User: How does this starting nanobody sit on its target, a BolA family transcriptional regulator from Alphaproteobacteria?

Target: MTVKKNIEKKLNNQLQPTLLEVIDESALHAGHAHSRPEGETHFRVRVASSAFNDISRIAAHRMVHDIIKDELSGPIHALSLETIKP

Starting design: EVQLVESGGGQVETGGSLRLSCQASGSWSSIIRIAWFRQRPGKEREFVATIILRIGFTTYGSSVKGRFTISRDNAKSTVYLQMNSLKPEDTAVYYCYAEEKNRKSWGQGTQVTVSS

Predicted starting complex, target first:
């Protein structure tokens, strides 16, 4: 299962989002020191969930980072994250 | 439709402890988060604590952080609020709140009174 698919599966299962976009942007960074030929090192994530209601943006970001910590500590070098209150 | 029933309120002296319970009926698995809110006399309802049911992630309002703990028991479809080191300022009606993807549900409220 790809890194993208793992992220999508975890976020869908854990946050039941009304919006989820997971974009592998590694092609924009090809040839950089932290890139791999296979890609899947740079991601943009937009996620809308009521799980983010009544908490700060910083707490919402921590929540997402905890959910996908394996991907962040492994293949991902950069994450652009947008958490949205529905 | 999820229905919420709070229990565990009552009177306690300053420095004491209470544990509130919020039992959900209906579809427990459809609930994204459960939260506690409270309404102090003459004040608007304010956020106290929340738990994201599938992951156990918790967050607290600043006035209760370090004194209150929210937790869950999935087998009993129940969320708890352990309230320690209670102060007169914690006197309020405490409401359980559940948020599903497209539905919001409130409990009836339970009174907590902290005497000096």

Expert: The structures and binding effects here are all computed, with no binder made or tested. In CDR2, binder I52, I55 and F57 gather around M63 on a target helix, while binder R54 hydrogen-bonds to the backbone of target N13. In CDR1, I32 rests against target Q16 and A51, and binder R33 forms a salt bridge with target D54, which framework residues F37 and F47 also touch. From CDR3, E99 hydrogen-bonds to target N53.

User: What does K101R do in CDR3?

Expert: The predicted effect is neutral, so the starting design remains the parent, the best so far and the basis for the next mutation. Lysine lies against target T18, whereas arginine only grazes target Q16, P17 and T18. It keeps the positive charge but finds no firm partner.

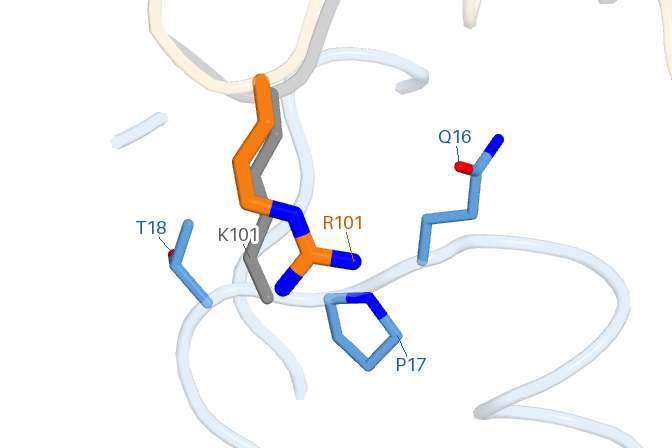
K101R beside target Q16, P17 and T18, with the old side chain gray, the new one orange and target residues blue. Throughout, dashed lines are the polar contacts of just the one model drawn; a bond that most other predictions lack is treated as absent in the text.

User: And R54H in CDR2?

Expert: This design is expected to be a weaker binder, and R54 stays. Histidine still touches target Q14 and makes a hydrogen bond to Q16, but loses the one to the target's N13 backbone. The shorter side chain probably cannot reach that far.

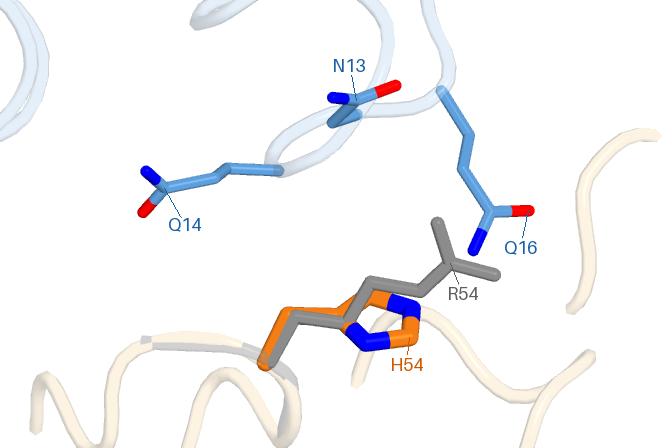
R54H with target N13, Q14 and Q16.

User: What about E100S together with K101R?

Expert: The predicted effect is positive, and both mutations enter the parent. Serine, like the glutamate before it, only brushes target S50, and arginine again skims target Q16, P17 and T18, so the contacts do not explain the gain. Since K101R alone is neutral, E100S seems to matter, by itself or in combination, perhaps by removing a negative charge.

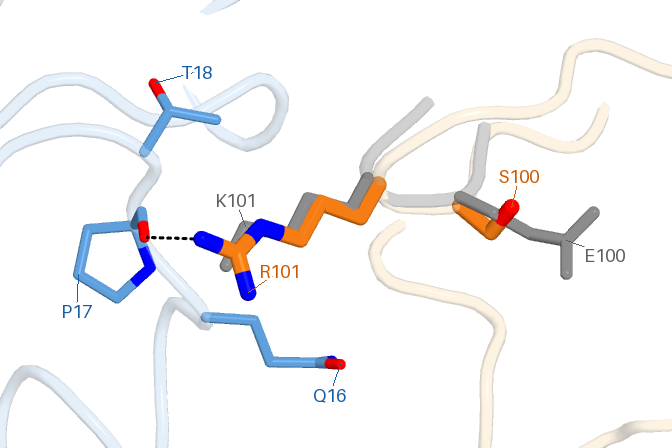
E100S and K101R with target Q16, P17 and T18.

User: How does pairing I55V with E99Y fare?

Expert: It is expected to give a much weaker binder, so the parent is kept. Binder I55 normally meets target Q14, M63 and I67, and binder E99 engages target S50 and N53. The variant cannot be placed reliably on the target. Valine shortens a hydrophobic contact and tyrosine puts a bulky ring at a polar site; either could be responsible.

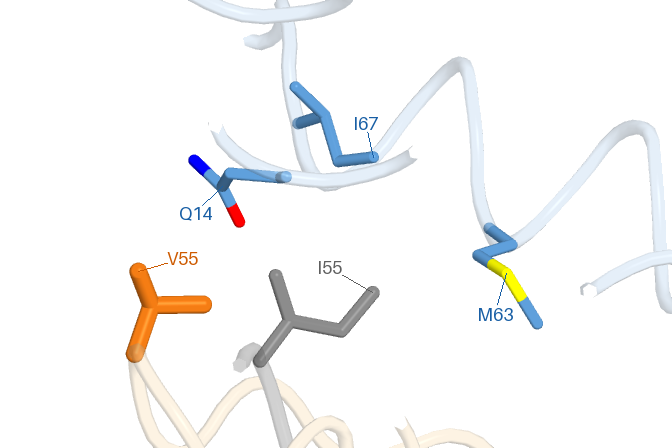
I55V with target Q14, M63 and I67.

User: What happens with I52V in CDR2?

Expert: A stronger binder is expected, and it becomes the parent. Valine touches the same target residues as isoleucine, A51 and M63, with one carbon fewer. The contacts alone give no reason, but a smaller hydrophobic side chain may settle more easily into this space.

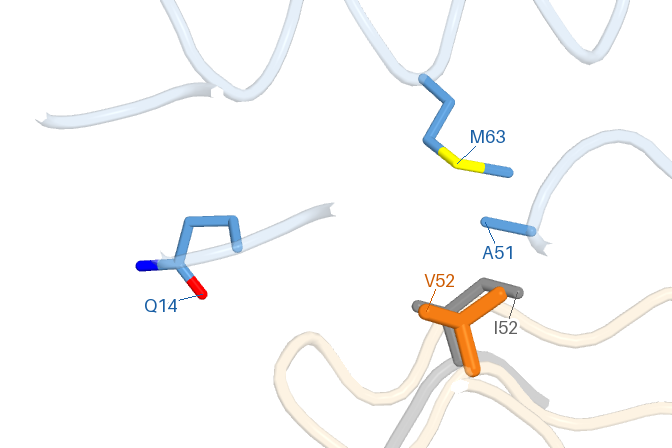
I52V with target Q14, A51 and M63.

User: And F57L, further along that loop?

Expert: The predicted effect is strongly negative, so F57 is retained. In the parent, its ring spans target A59 and M63, while leucine reaches only M63. Both side chains are hydrophobic, which suggests that the ring's breadth matters for covering adjacent turns of the helix.

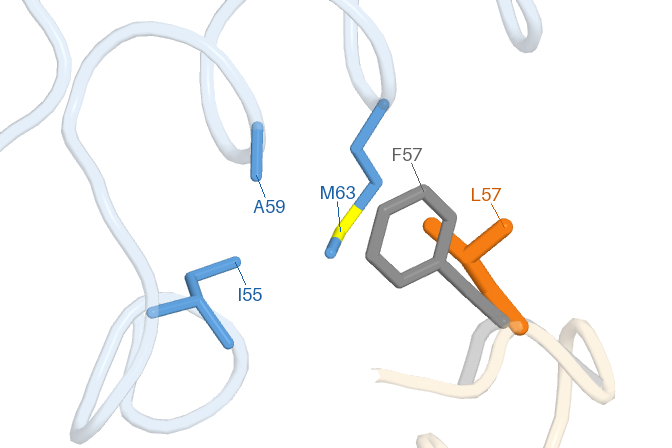
F57L with target I55, A59 and M63.

User: What does V52F do?

Expert: That design is expected to be a far weaker binder, and valine stays. Valine sits against target A51 and M63, but with phenylalanine no dependable binding arrangement emerges. Given that valine also outperforms isoleucine, this site probably has too little room for a ring.

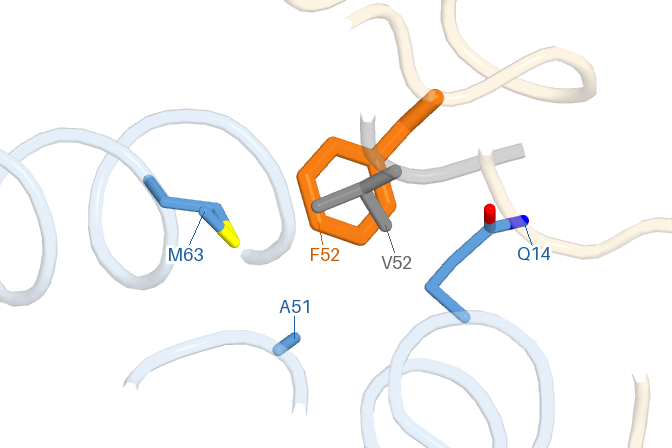
V52F with target Q14, A51 and M63.

User: How about E99R in CDR3?

Expert: Its predicted effect is large and negative, leaving the parent unchanged. Glutamate leans on target S50 and hydrogen-bonds to N53; where the arginine variant sits is uncertain. Arginine is longer, reverses the charge and donates hydrogen bonds where glutamate accepts them, any of which could disrupt this pairing.

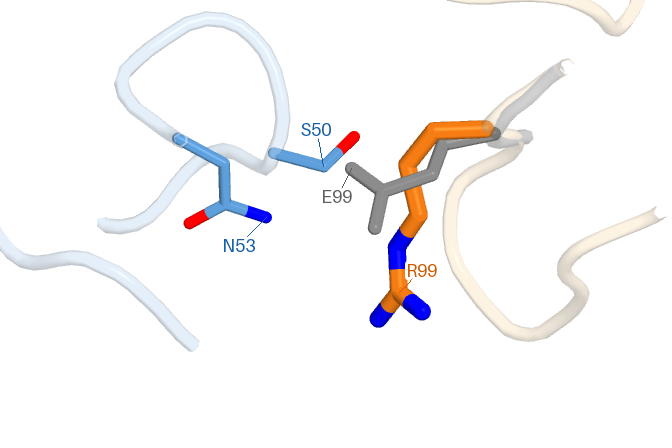
E99R laid onto the parent's pose, with target S50 and N53.

User: What comes of I32G in CDR1?

Expert: A much weaker binder is expected, so I32 is kept. Isoleucine covers target Q16, S50 and A51, whereas glycine holds no lasting contact. Binder F57 picks up target R62, apparently too little to compensate. Removing the side chain probably leaves a gap and may loosen the loop.

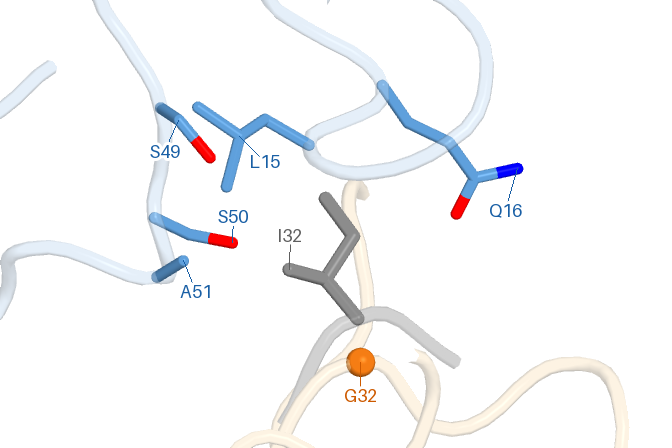
I32G with target L15, Q16, S49, S50 and A51.

User: And E99H?

Expert: The predicted effect is strongly negative, and E99 stays. The modelled complex is too uncertain to show what replaces glutamate's contacts with target S50 and N53. Histidine can form hydrogen bonds, but its mostly neutral ring is probably a poor substitute for a flexible side chain ending in a carboxylate.

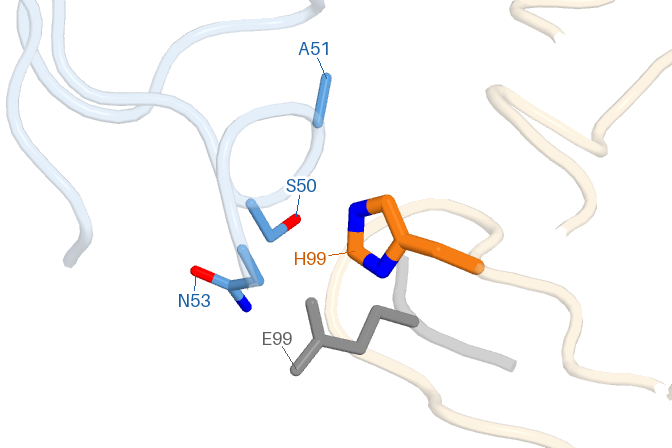
E99H with target S50, A51 and N53.

User: What if I32G is combined with R101F?

Expert: The pair is expected to make a far weaker binder, and neither mutation is adopted. In the parent, I32 meets target Q16, S50 and A51, and binder R101 now hydrogen-bonds to the backbone of target P17. The variant has no trustworthy placement. Phenylalanine's side chain cannot make that bond, but I32G is already very damaging alone, so the share due to R101F is unclear.

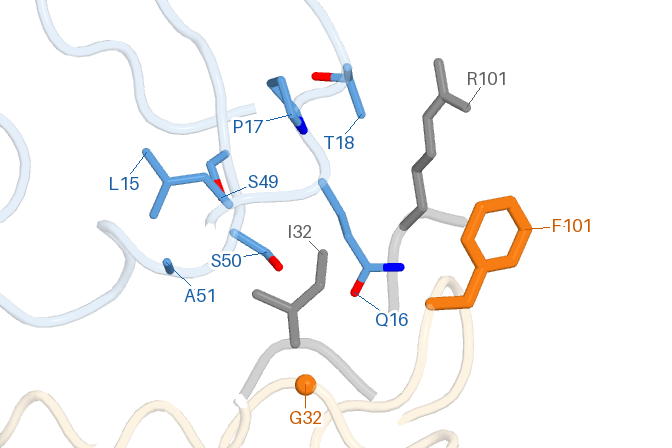
I32G and R101F with target residues including Q16, P17, S50 and A51.

User: How does V52T with S100E turn out?

Expert: The predicted effect is sharply negative, so the parent stands. Threonine keeps valine's contacts with target A51 and M63, binder position 100 still only grazes target S50, and binder R54 even gains a hydrogen bond to target Q16. These contacts do not account for the loss. A hydroxyl in a hydrophobic spot, the restored negative charge, or both may be the cause.

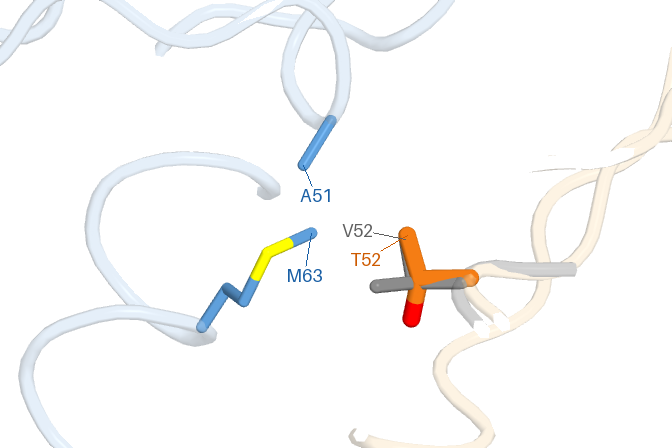
V52T with target A51 and M63.

User: What about T59F in CDR2?

Expert: This is expected to be a stronger binder, and F59 joins the parent. Threonine touches only target I55, while phenylalanine extends across target I55, S56 and A59. The ring probably helps by burying more surface where the target's loop runs into a helix.

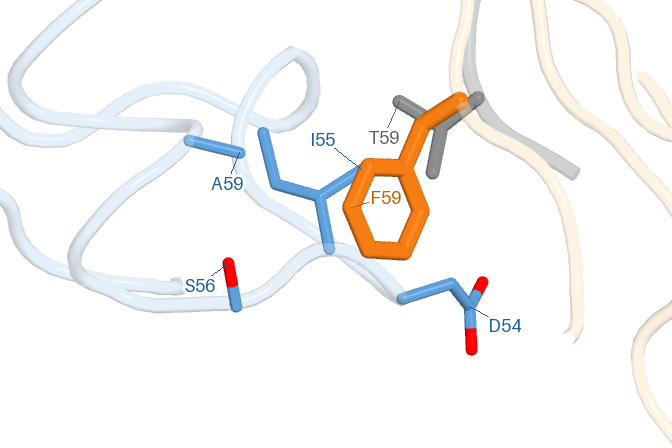
T59F with target D54, I55, S56 and A59.

User: And F59T together with R101K?

Expert: Here the predicted effect is negative, so F59 and R101 remain. Threonine retreats to target I55 alone, while lysine keeps arginine's current contact with target Q16 and adds T18. Losing the ring is the likelier cause, since T59F helps on its own and lysine and arginine are about equal in the starting design.

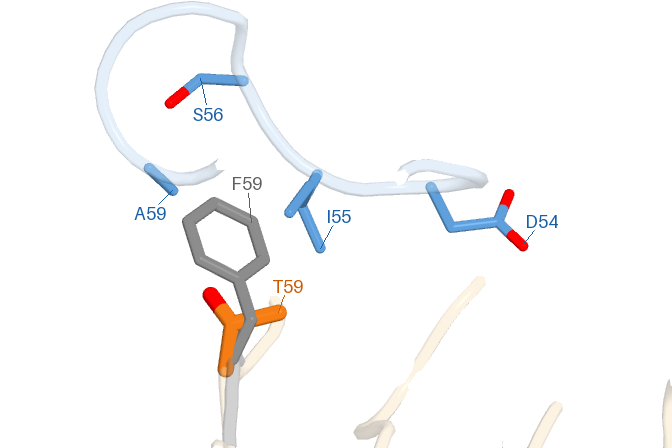
F59T with target D54, I55, S56 and A59.

User: What does E99T do?

Expert: It is expected to yield a weaker binder, and the parent keeps E99. Threonine hydrogen-bonds to target S50 but gives up the bond to N53. Binder I32 also loses target S50, and binder F59 loses target S56. The cost is smaller than with arginine or histidine, perhaps because a small polar residue still fits, although it lacks glutamate's reach.

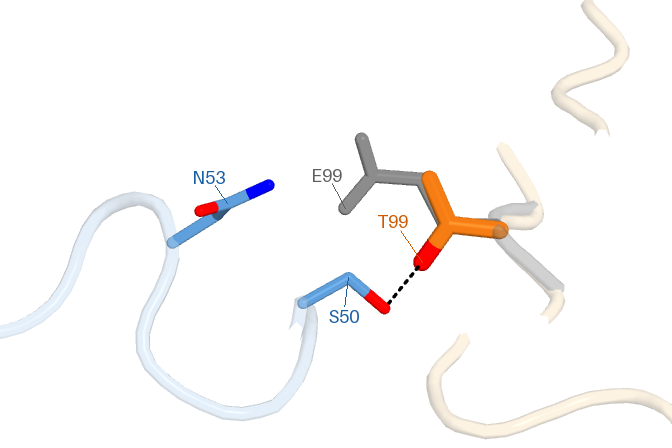
E99T with target S50 and N53.

User: How about S29N with R33L in CDR1?

Expert: The predicted effect is strongly negative, and both are left out. Binder S29 only skims target Q16, whereas binder R33 hydrogen-bonds to the backbone of target S50 and N53 and pairs with the charge of D54. The variant's position on the target is unresolved. Leucine's side chain can make none of those polar interactions, so R33L is the likelier cause, though no design separates the two.

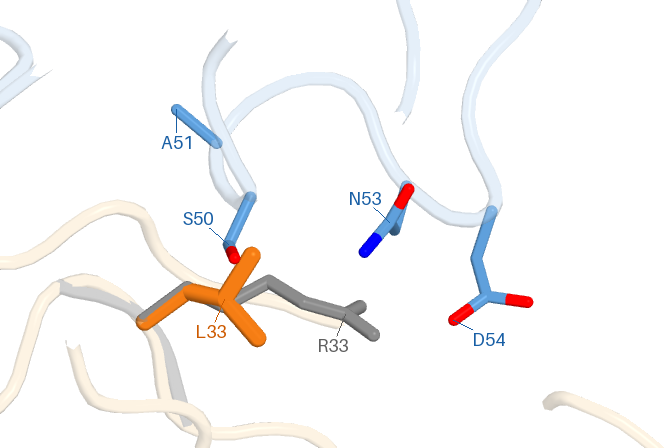
R33L laid onto the parent's pose, with target S50, A51, N53 and D54.

User: Which design is best overall?

Expert: The one carrying I52V, T59F, E100S and K101R. It is expected to be a much stronger binder than the starting design, and its interface is predicted with confidence.

Final design: EVQLVESGGGQVETGGSLRLSCQASGSWSSIIRIAWFRQRPGKEREFVATIVLRIGFTFYGSSVKGRFTISRDNAKSTVYLQMNSLKPEDTAVYYCYAESRNRKSWGQGTQVTVSS

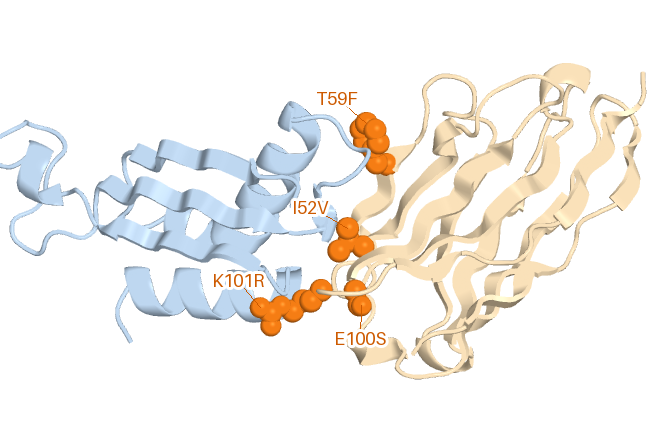
The final complex, with the target pale blue, the binder pale orange and side chains that differ from the start as orange spheres.

User: What does this target want from a binder?

Expert: The predictions favor a hydrophobic CDR2 face over target A51, A59, M63 and I67, with size matched to each spot. On the binder, that means compact V52, aliphatic I55 and aromatic rings at 57 and 59. Nearby, binder I32 supplies hydrophobic bulk against target Q16, S50 and A51.

They also favor long, charged partners for target S50, N53 and D54, namely binder R33 and E99, and the reach of binder R54 to the backbone of target N13. The case for binder R33 and I55 rests on contacts and paired mutations only. At the binder's edge, S100 with R101 is preferred, for unclear reasons.

The binder changes to avoid, by these predictions, are a ring at 52, leucine at 57, glycine at 32, histidine at 54 and replacing E99, especially with something bulky or positively charged.